# Side-chain swaps at the interface of a nanobody with CbpM

The target was the chaperone modulatory protein CbpM from Alphaproteobacteria.

Target sequence: MSRHYTVRETLVAVPDLSSGQLDRYIRVGVVRPISSAEGPVFREIDIARLSLLVDLTEGFALDDEALGLVMSLLDQLHGARADMRAMLDAVAQEPAETRARLSRAIHEIRVVVRR

Starting nanobody sequence: QVQLQESGGGLVQPGGSLRLSCAASGFTFSDNWMYWVRQAPEKGLEWVSTIALDPDVIYYKDSVKGRFTVSRDNAKNTLYLQMNSLKPEDAAQYYCAKDLDLDDDKVSGSVEHLYRGQGTQVTVSS

A model of the two together, with the target as the first chain:
């Protein structure tokens, strides 16, 4: 969160990322630089996101709509995982008896679903 | 050899307008993000505007947003800055810039690491 990358730094940090690809990803809306006193900059999370975008684009012939859909689905997955982490943290504040009941209930649900 | 030549500066009254031009040569202009930066006397270099390869992807410093318009003409290798509603605080040497070519072992994050032309002076009378 504390490290920001200029456009130049971003192109160096992400192997095989070209200026044209970066422009495309911004235009499509799958990555968005933030404003700074020194111009548009990218966060460290954006560097990881760009690495994934390059890999996807090299691995698949995705048009702009498909690329947007894939990244939207990944964002939803990350959101669901964050929600699950928050629920687990809340459960961790409960008495051990309650935690044990919930753990068993979740396990039983998963066993039934996998049938 | 990379060359950036700014022109169009001059003296204007507050509220006036100027249009700056930058003629580029020695590199593939259409493959480069382009920048306008400025420097007032005894002050550091200040970022003003950025335009990407797609001429519709543009960023402005907050204080100039709505007053300045950057554009590019890739066929003429020329970058423009239309400055309207000029204020005394806009007075500065204005530079056209591009990112320095990448060094194998070095990364730069400062506007002072941009390759700049010689600049053109904008003076706003108070």
């Amino acid at each position: 969160m504390s490290r920001h990358y200029t456009v130049r730094e971003t192109l160096v940090a992400v192997p095989d990322l070209s200026s044209g690809q970066l422009d495309r990803y911004i235009r499509v809306g799958v990555v968005r630089p933030i404003s700074s006193a020194e111009g548009p900059v990218f966060r460290e999370i954006d560097i990881a996101r760009l690495s994934l975008l390059v890999d996807l684009t090299e691995g698949f012939a995705l048009d702009d709509e498909a690329l947007g859909l894939v990244m939207s689905l990944l964002d939803q997955l990350h959101g669901a995982r964050a929600d699950m982490r928050a629920m687990l943290d809340a459960v961790a504040q409960e008495p051990a008896e309650t935690r044990a009941r919930l753990s068993r209930a979740i396990h039983e649900i998963r066993v039934v679903v996998r049938r | 050899q990379v060359q950036l030549q700014e022109s169009g500066g001059g003296l204007v009254q507050p509220g006036g307008s100027l249009r700056l031009s930058c003629a580029a040569s020695g590199f593939t202009f259409s493959d480069n993000w382009m920048y306008w930066v400025r420097q007032a006397p005894e002050k550091g270099l200040e970022w003003v505007s950025t335009i990407a390869l797609d001429p519709d992807v543009i960023y402005y410093k907050d204080s100039v947003k709505g007053r300045f318009t950057v554009s590019r003409d890739n066929a003429k290798n020329t970058l423009y800055l239309q400055m309207n509603s000029l204020k005394p605080e806009d007075a500065a040497q204005y530079y056209c810039a591009k990112d320095l070519d990448l060094d194998d072992d070095k990364v730069s994050g400062s506007v002072e690491h941009l390759y700049r032309g010689q600049g053109t002076q904008v003076t706003v009378s108070s």

Numbering ran sequentially along each chain, without an antibody scheme. The site on CbpM comprised helical residues from V7 to V12 and from S19 to R27, together with loop residues including P33, E38 and P40. All structures and binding effects described here were computed, not measured.

## 1. G to Y at position 109

The first swap placed tyrosine at G109 in CDR3, which made a backbone hydrogen bond with target E9. What followed was impaired predicted binding. The variant could not be placed reliably on the target, perhaps because the loop needed glycine's small size or flexibility. The starting sequence remained the working design.

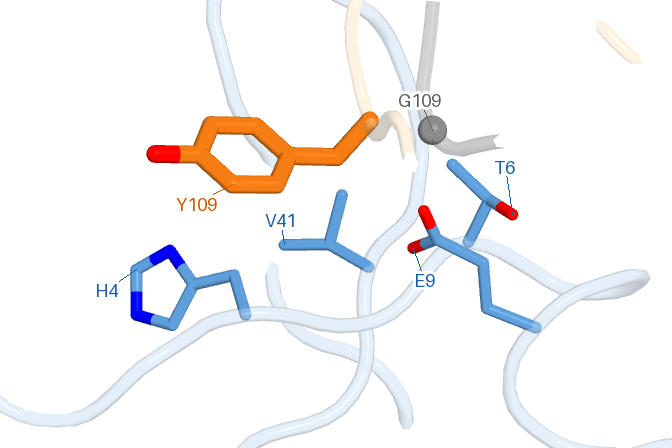
G to Y at position 109, with the old residue gray, the new one orange and target H4, T6, E9 and V41 blue. Here and below, any dashes link polar atoms that lie close in one sampled model; the text follows the consensus of the predictions, so the two can differ.

## 2. L to I at position 102

Isoleucine replaced L102 in CDR3, which rested against target R8. The swap did not appreciably change predicted binding and was not kept. I102 lay against target L11 instead, apparently exchanging one contact for another of similar worth.

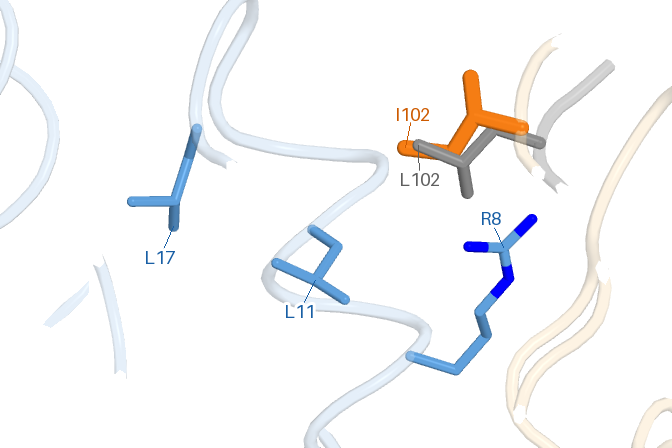
L to I at position 102 near target R8, L11 and L17, with the old binder overlaid on the new pose.

## 3. V to T at position 57

V57 in CDR2, which only grazed target I26, became threonine. The computed verdict was a gain, and this variant became the working design. T57 still only grazed I26, while binder D31 acquired a backbone hydrogen bond with target S19. The local contacts did not explain the improvement.

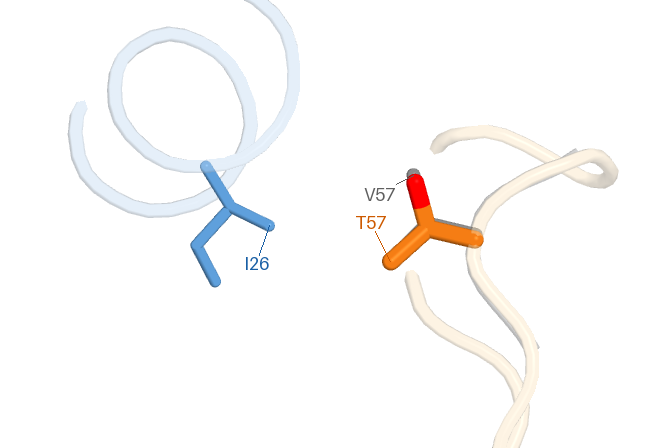
V to T at position 57 beside target I26.

## 4. V to I at position 111

V111 in CDR3, in faint contact with target E38, became isoleucine. The modelled complex seemed more tightly bound, and the swap joined T57 in the working design. I111 packed against E38, plausibly because its extra carbon reached the nonpolar stem of the glutamate. The bond between binder D31 and target S19 disappeared.

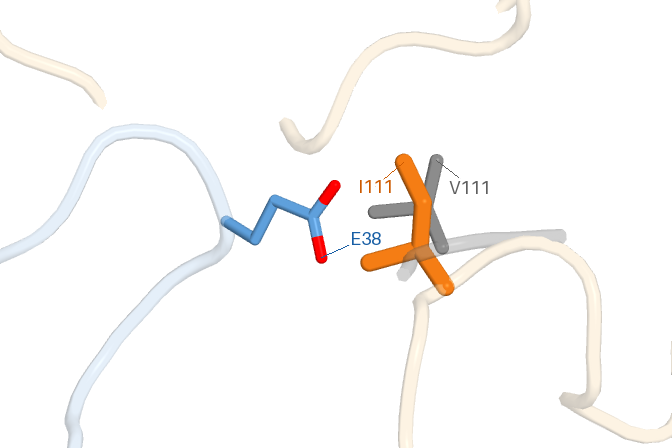
V to I at position 111 beside target E38.

## 5. L to Y at position 102

Tyrosine replaced L102, which by now rested on target L11. The variant was predicted to be a poorer binder and was set aside. Y102 gave up L11 for a backbone hydrogen bond with target R8, and binder D31 regained its bond with target S19. These bonds apparently did not compensate for losing an aliphatic side chain suited to L11.

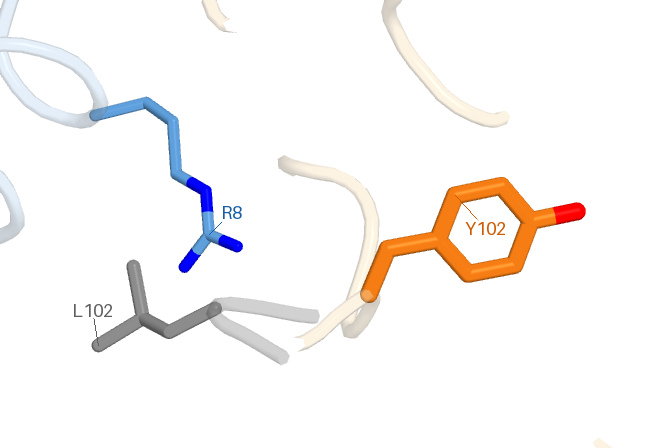
L to Y at position 102 near target R8, with the old binder overlaid on the new pose.

## 6. W to E at position 33 and Y to L at position 59

Two aromatics were replaced together: W33 in CDR1, which lay against target V7 and I26, and Y59 in CDR2, which covered target P33 and P40. Predicted binding deteriorated sharply relative to the working design, and no dependable pose emerged. Removing both rings and bringing a charge to a hydrophobic patch probably undermined packing, although the two effects could not be separated.

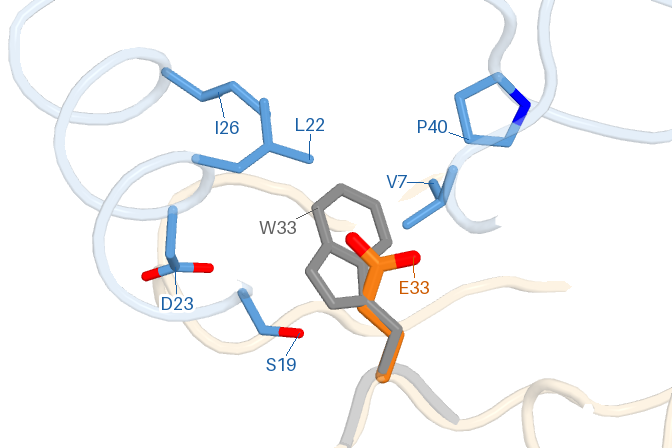
W to E at position 33, overlaid on the earlier pose near target V7, L22, D23 and I26.

## 7. D to E at position 105 and S to P at position 108

These CDR3 swaps altered D105 and S108, which merely brushed target R8 and E9, respectively. No net effect on predicted binding followed, and neither was retained. E105 and P108 made equally faint contacts, consistent with peripheral positions.

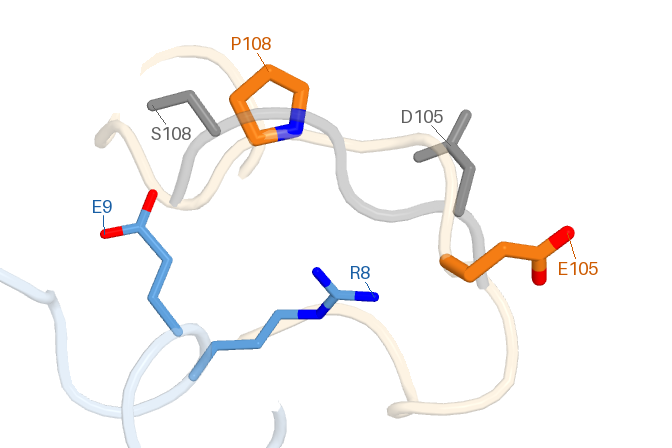
D to E at position 105 and S to P at position 108, near target R8 and E9.

## 8. W to L at position 33 and L to D at position 100

Leucine replaced W33, the partner of target V7 and I26, while aspartate replaced L100 in CDR3, which held target R8 through packing and a backbone hydrogen bond. The pair hurt predicted binding severely, leaving no trustworthy pose. Leucine may have been too small to substitute for tryptophan, but lost packing at position 100 could also have contributed.

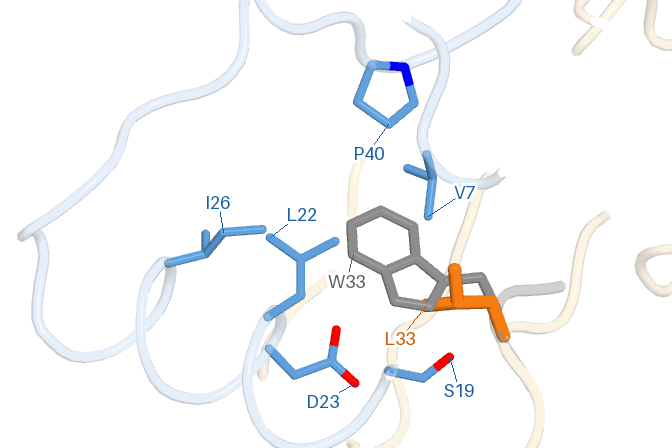
W to L at position 33 near target V7, L22, D23 and I26.

## 9. L to P at position 100 and K to N at position 106

L100, lying against target R8, became proline, and K106, a CDR3 residue without a consistent target partner, became asparagine. The computed verdict was neutral, so the working design stood. P100 preserved both the packing and the backbone bond with R8, and N106 added its own backbone bond to that arginine. Proline's nonpolar ring seemed an adequate substitute for leucine.

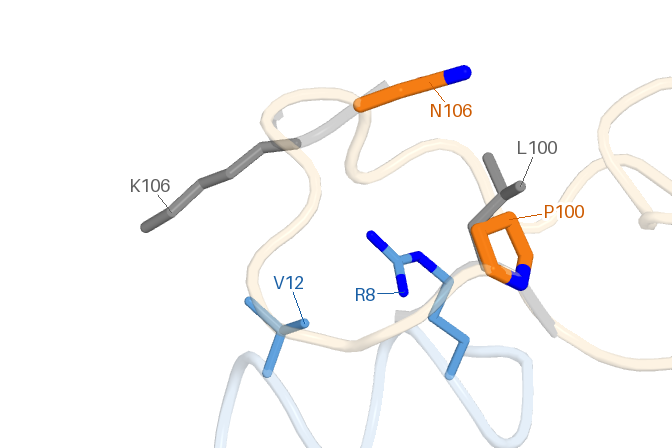
L to P at position 100 and K to N at position 106, near target R8 and V12.

## 10. Y to F at position 59 and S to H at position 108

Y59, seated on target P33 and P40, lost its hydroxyl, while S108, at the edge of target E9, became histidine. The modelled complex seemed more loosely bound. Both new residues kept the earlier contacts, binder W33 gained target L22, and binder V107 gained target E9 and V12. The contacts thus left the decline unexplained, and neither swap could be singled out.

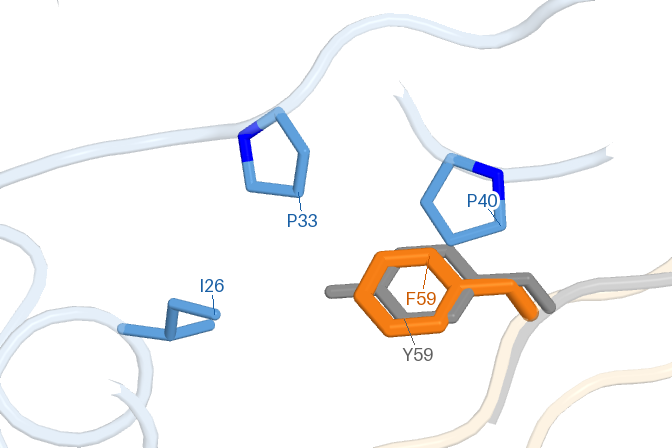
Y to F at position 59 near target I26, P33 and P40.

## 11. L to Y at position 102 and G to R at position 109

Tyrosine again replaced L102, which touched target L11, and arginine replaced G109, which shared a backbone bond with target E9. The prediction was a greatly impaired binder. Y102 made a backbone bond with target R8, as did binder I111 with target E38, while R109 pressed against target R3 and H4. Because Y102 alone had cost less, arginine probably added to the damage through its bulk or repulsion from R3.

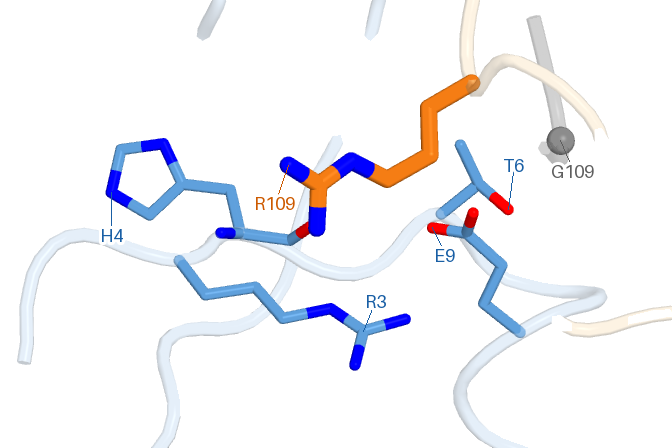
G to R at position 109 near target R3, H4, T6 and E9.

## 12. T to M at position 50 and I to R at position 111

Longer side chains replaced T50 in CDR2, which abutted target P40, and I111, which abutted target E38. Computed binding fell far below that of the working design, and the pose became uncertain. Crowding at either position was a possible cause, even though arginine might in principle have paired with E38.

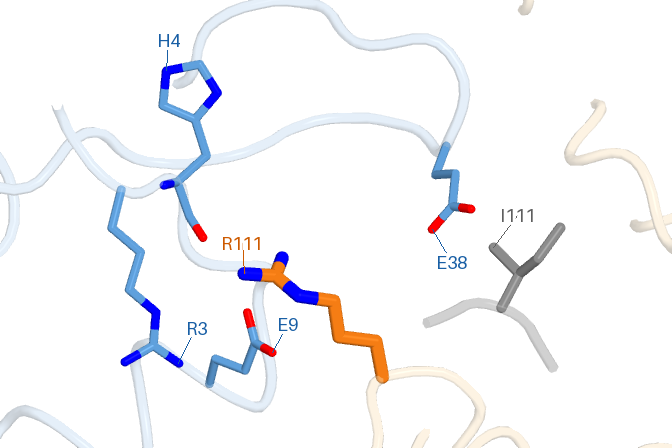
I to R at position 111, overlaid on the earlier pose near target R3, H4, E9 and E38.

## 13. T to I at position 57 and S to G at position 110

Isoleucine replaced T57 and glycine replaced S110 in CDR3, residues that only skimmed target I26 and E38, respectively. Enhanced predicted binding followed, and both swaps entered the working design.

I57 packed against target D23, I26 and R27, while G110 lightly touched target T6 and E38. Binder W33 gained packing with target L22 and a hydrogen bond to D23. An unfavorable approach of binder D54 to target D23 disappeared, although binder E112 now neared the similarly negative target E38. Fuller coverage of the helix or a more flexible CDR3 could have explained the gain, as neither swap was tested alone.

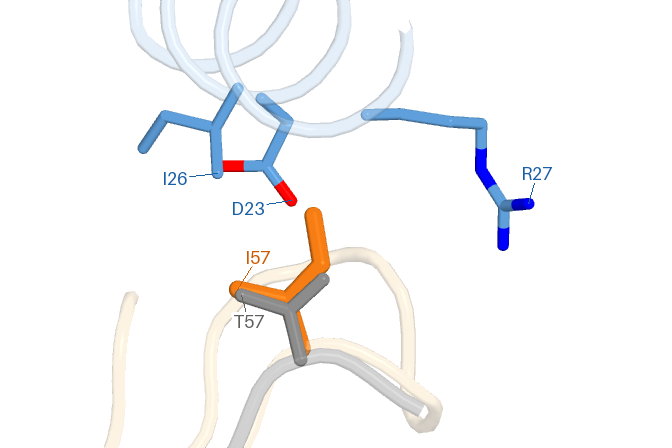
T to I at position 57 beside target D23, I26 and R27.

## 14. L to F at position 53 and G to D at position 110

Phenylalanine replaced L53 in CDR2, which lay against target S19 and D23 and made a backbone bond with the latter. Aspartate replaced G110, at the fringe of target T6 and E38. Together they hurt predicted binding greatly.

F53 kept the D23 contacts but shifted from S19 to target G20, and D110 brought negative charge close to E38. Binder D54 gained packing with D23, but binder W33, L102 and G109 lost their respective interactions with target L22, L11 and E9. Repulsion, the larger ring or both may have displaced the binder.

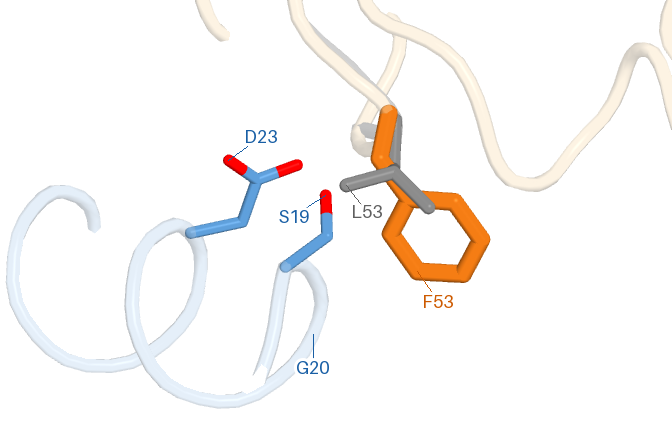
L to F at position 53 near target S19, G20 and D23.

## 15. V to E at position 107

V107 in CDR3, which made a backbone hydrogen bond with target R8, became glutamate. The computed verdict was neutral, and the swap was not adopted. E107 only brushed R8 and formed no salt bridge, so the loop's other contacts with that arginine may have sufficed.

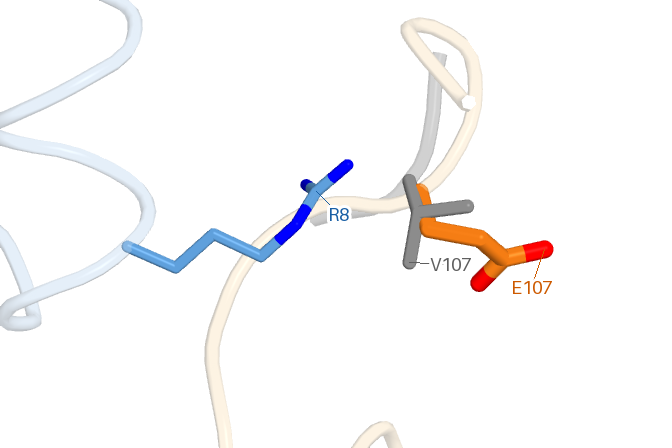
V to E at position 107 beside target R8.

## What the predictions favored

The best design came from variant 13 and was predicted to bind far better than the start. It carried V to I at position 57, S to G at position 110 and V to I at position 111.

Final sequence: QVQLQESGGGLVQPGGSLRLSCAASGFTFSDNWMYWVRQAPEKGLEWVSTIALDPDIIYYKDSVKGRFTVSRDNAKNTLYLQMNSLKPEDAAQYYCAKDLDLDDDKVSGGIEHLYRGQGTQVTVSS

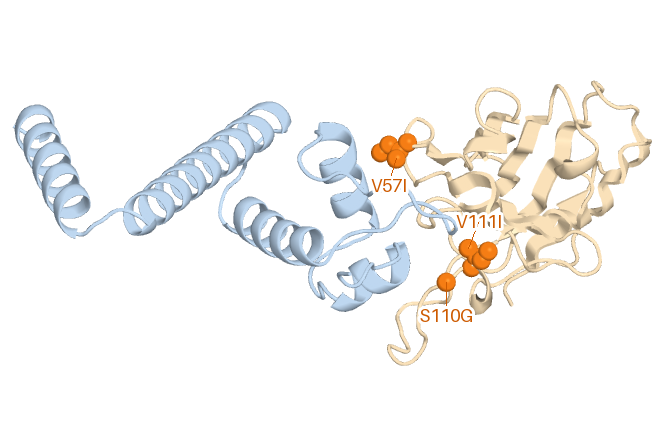
The final complex, with the target pale blue, the binder pale orange and side chains differing from the start as orange spheres.

Against the target's helices, the predictions favored a binder with a large aromatic at position 33 and aliphatic side chains at 53 and 57, alongside a salt bridge from D54 to target R27. The target's loop was best met by binder W47, a compact T50, an aromatic Y59 and a nonpolar I111.

In CDR3, the models favored backbone hydrogen bonds with target R8 and E9, leucine or proline at 100, leucine or isoleucine at 102, and glycine at 109 and 110. They disfavored tyrosine at 102 and bulk at 109. Paired swaps that removed W33, lengthened both 50 and 111, or placed a like-charged residue at 109 or 110 beside target R3 or E38 fared worst.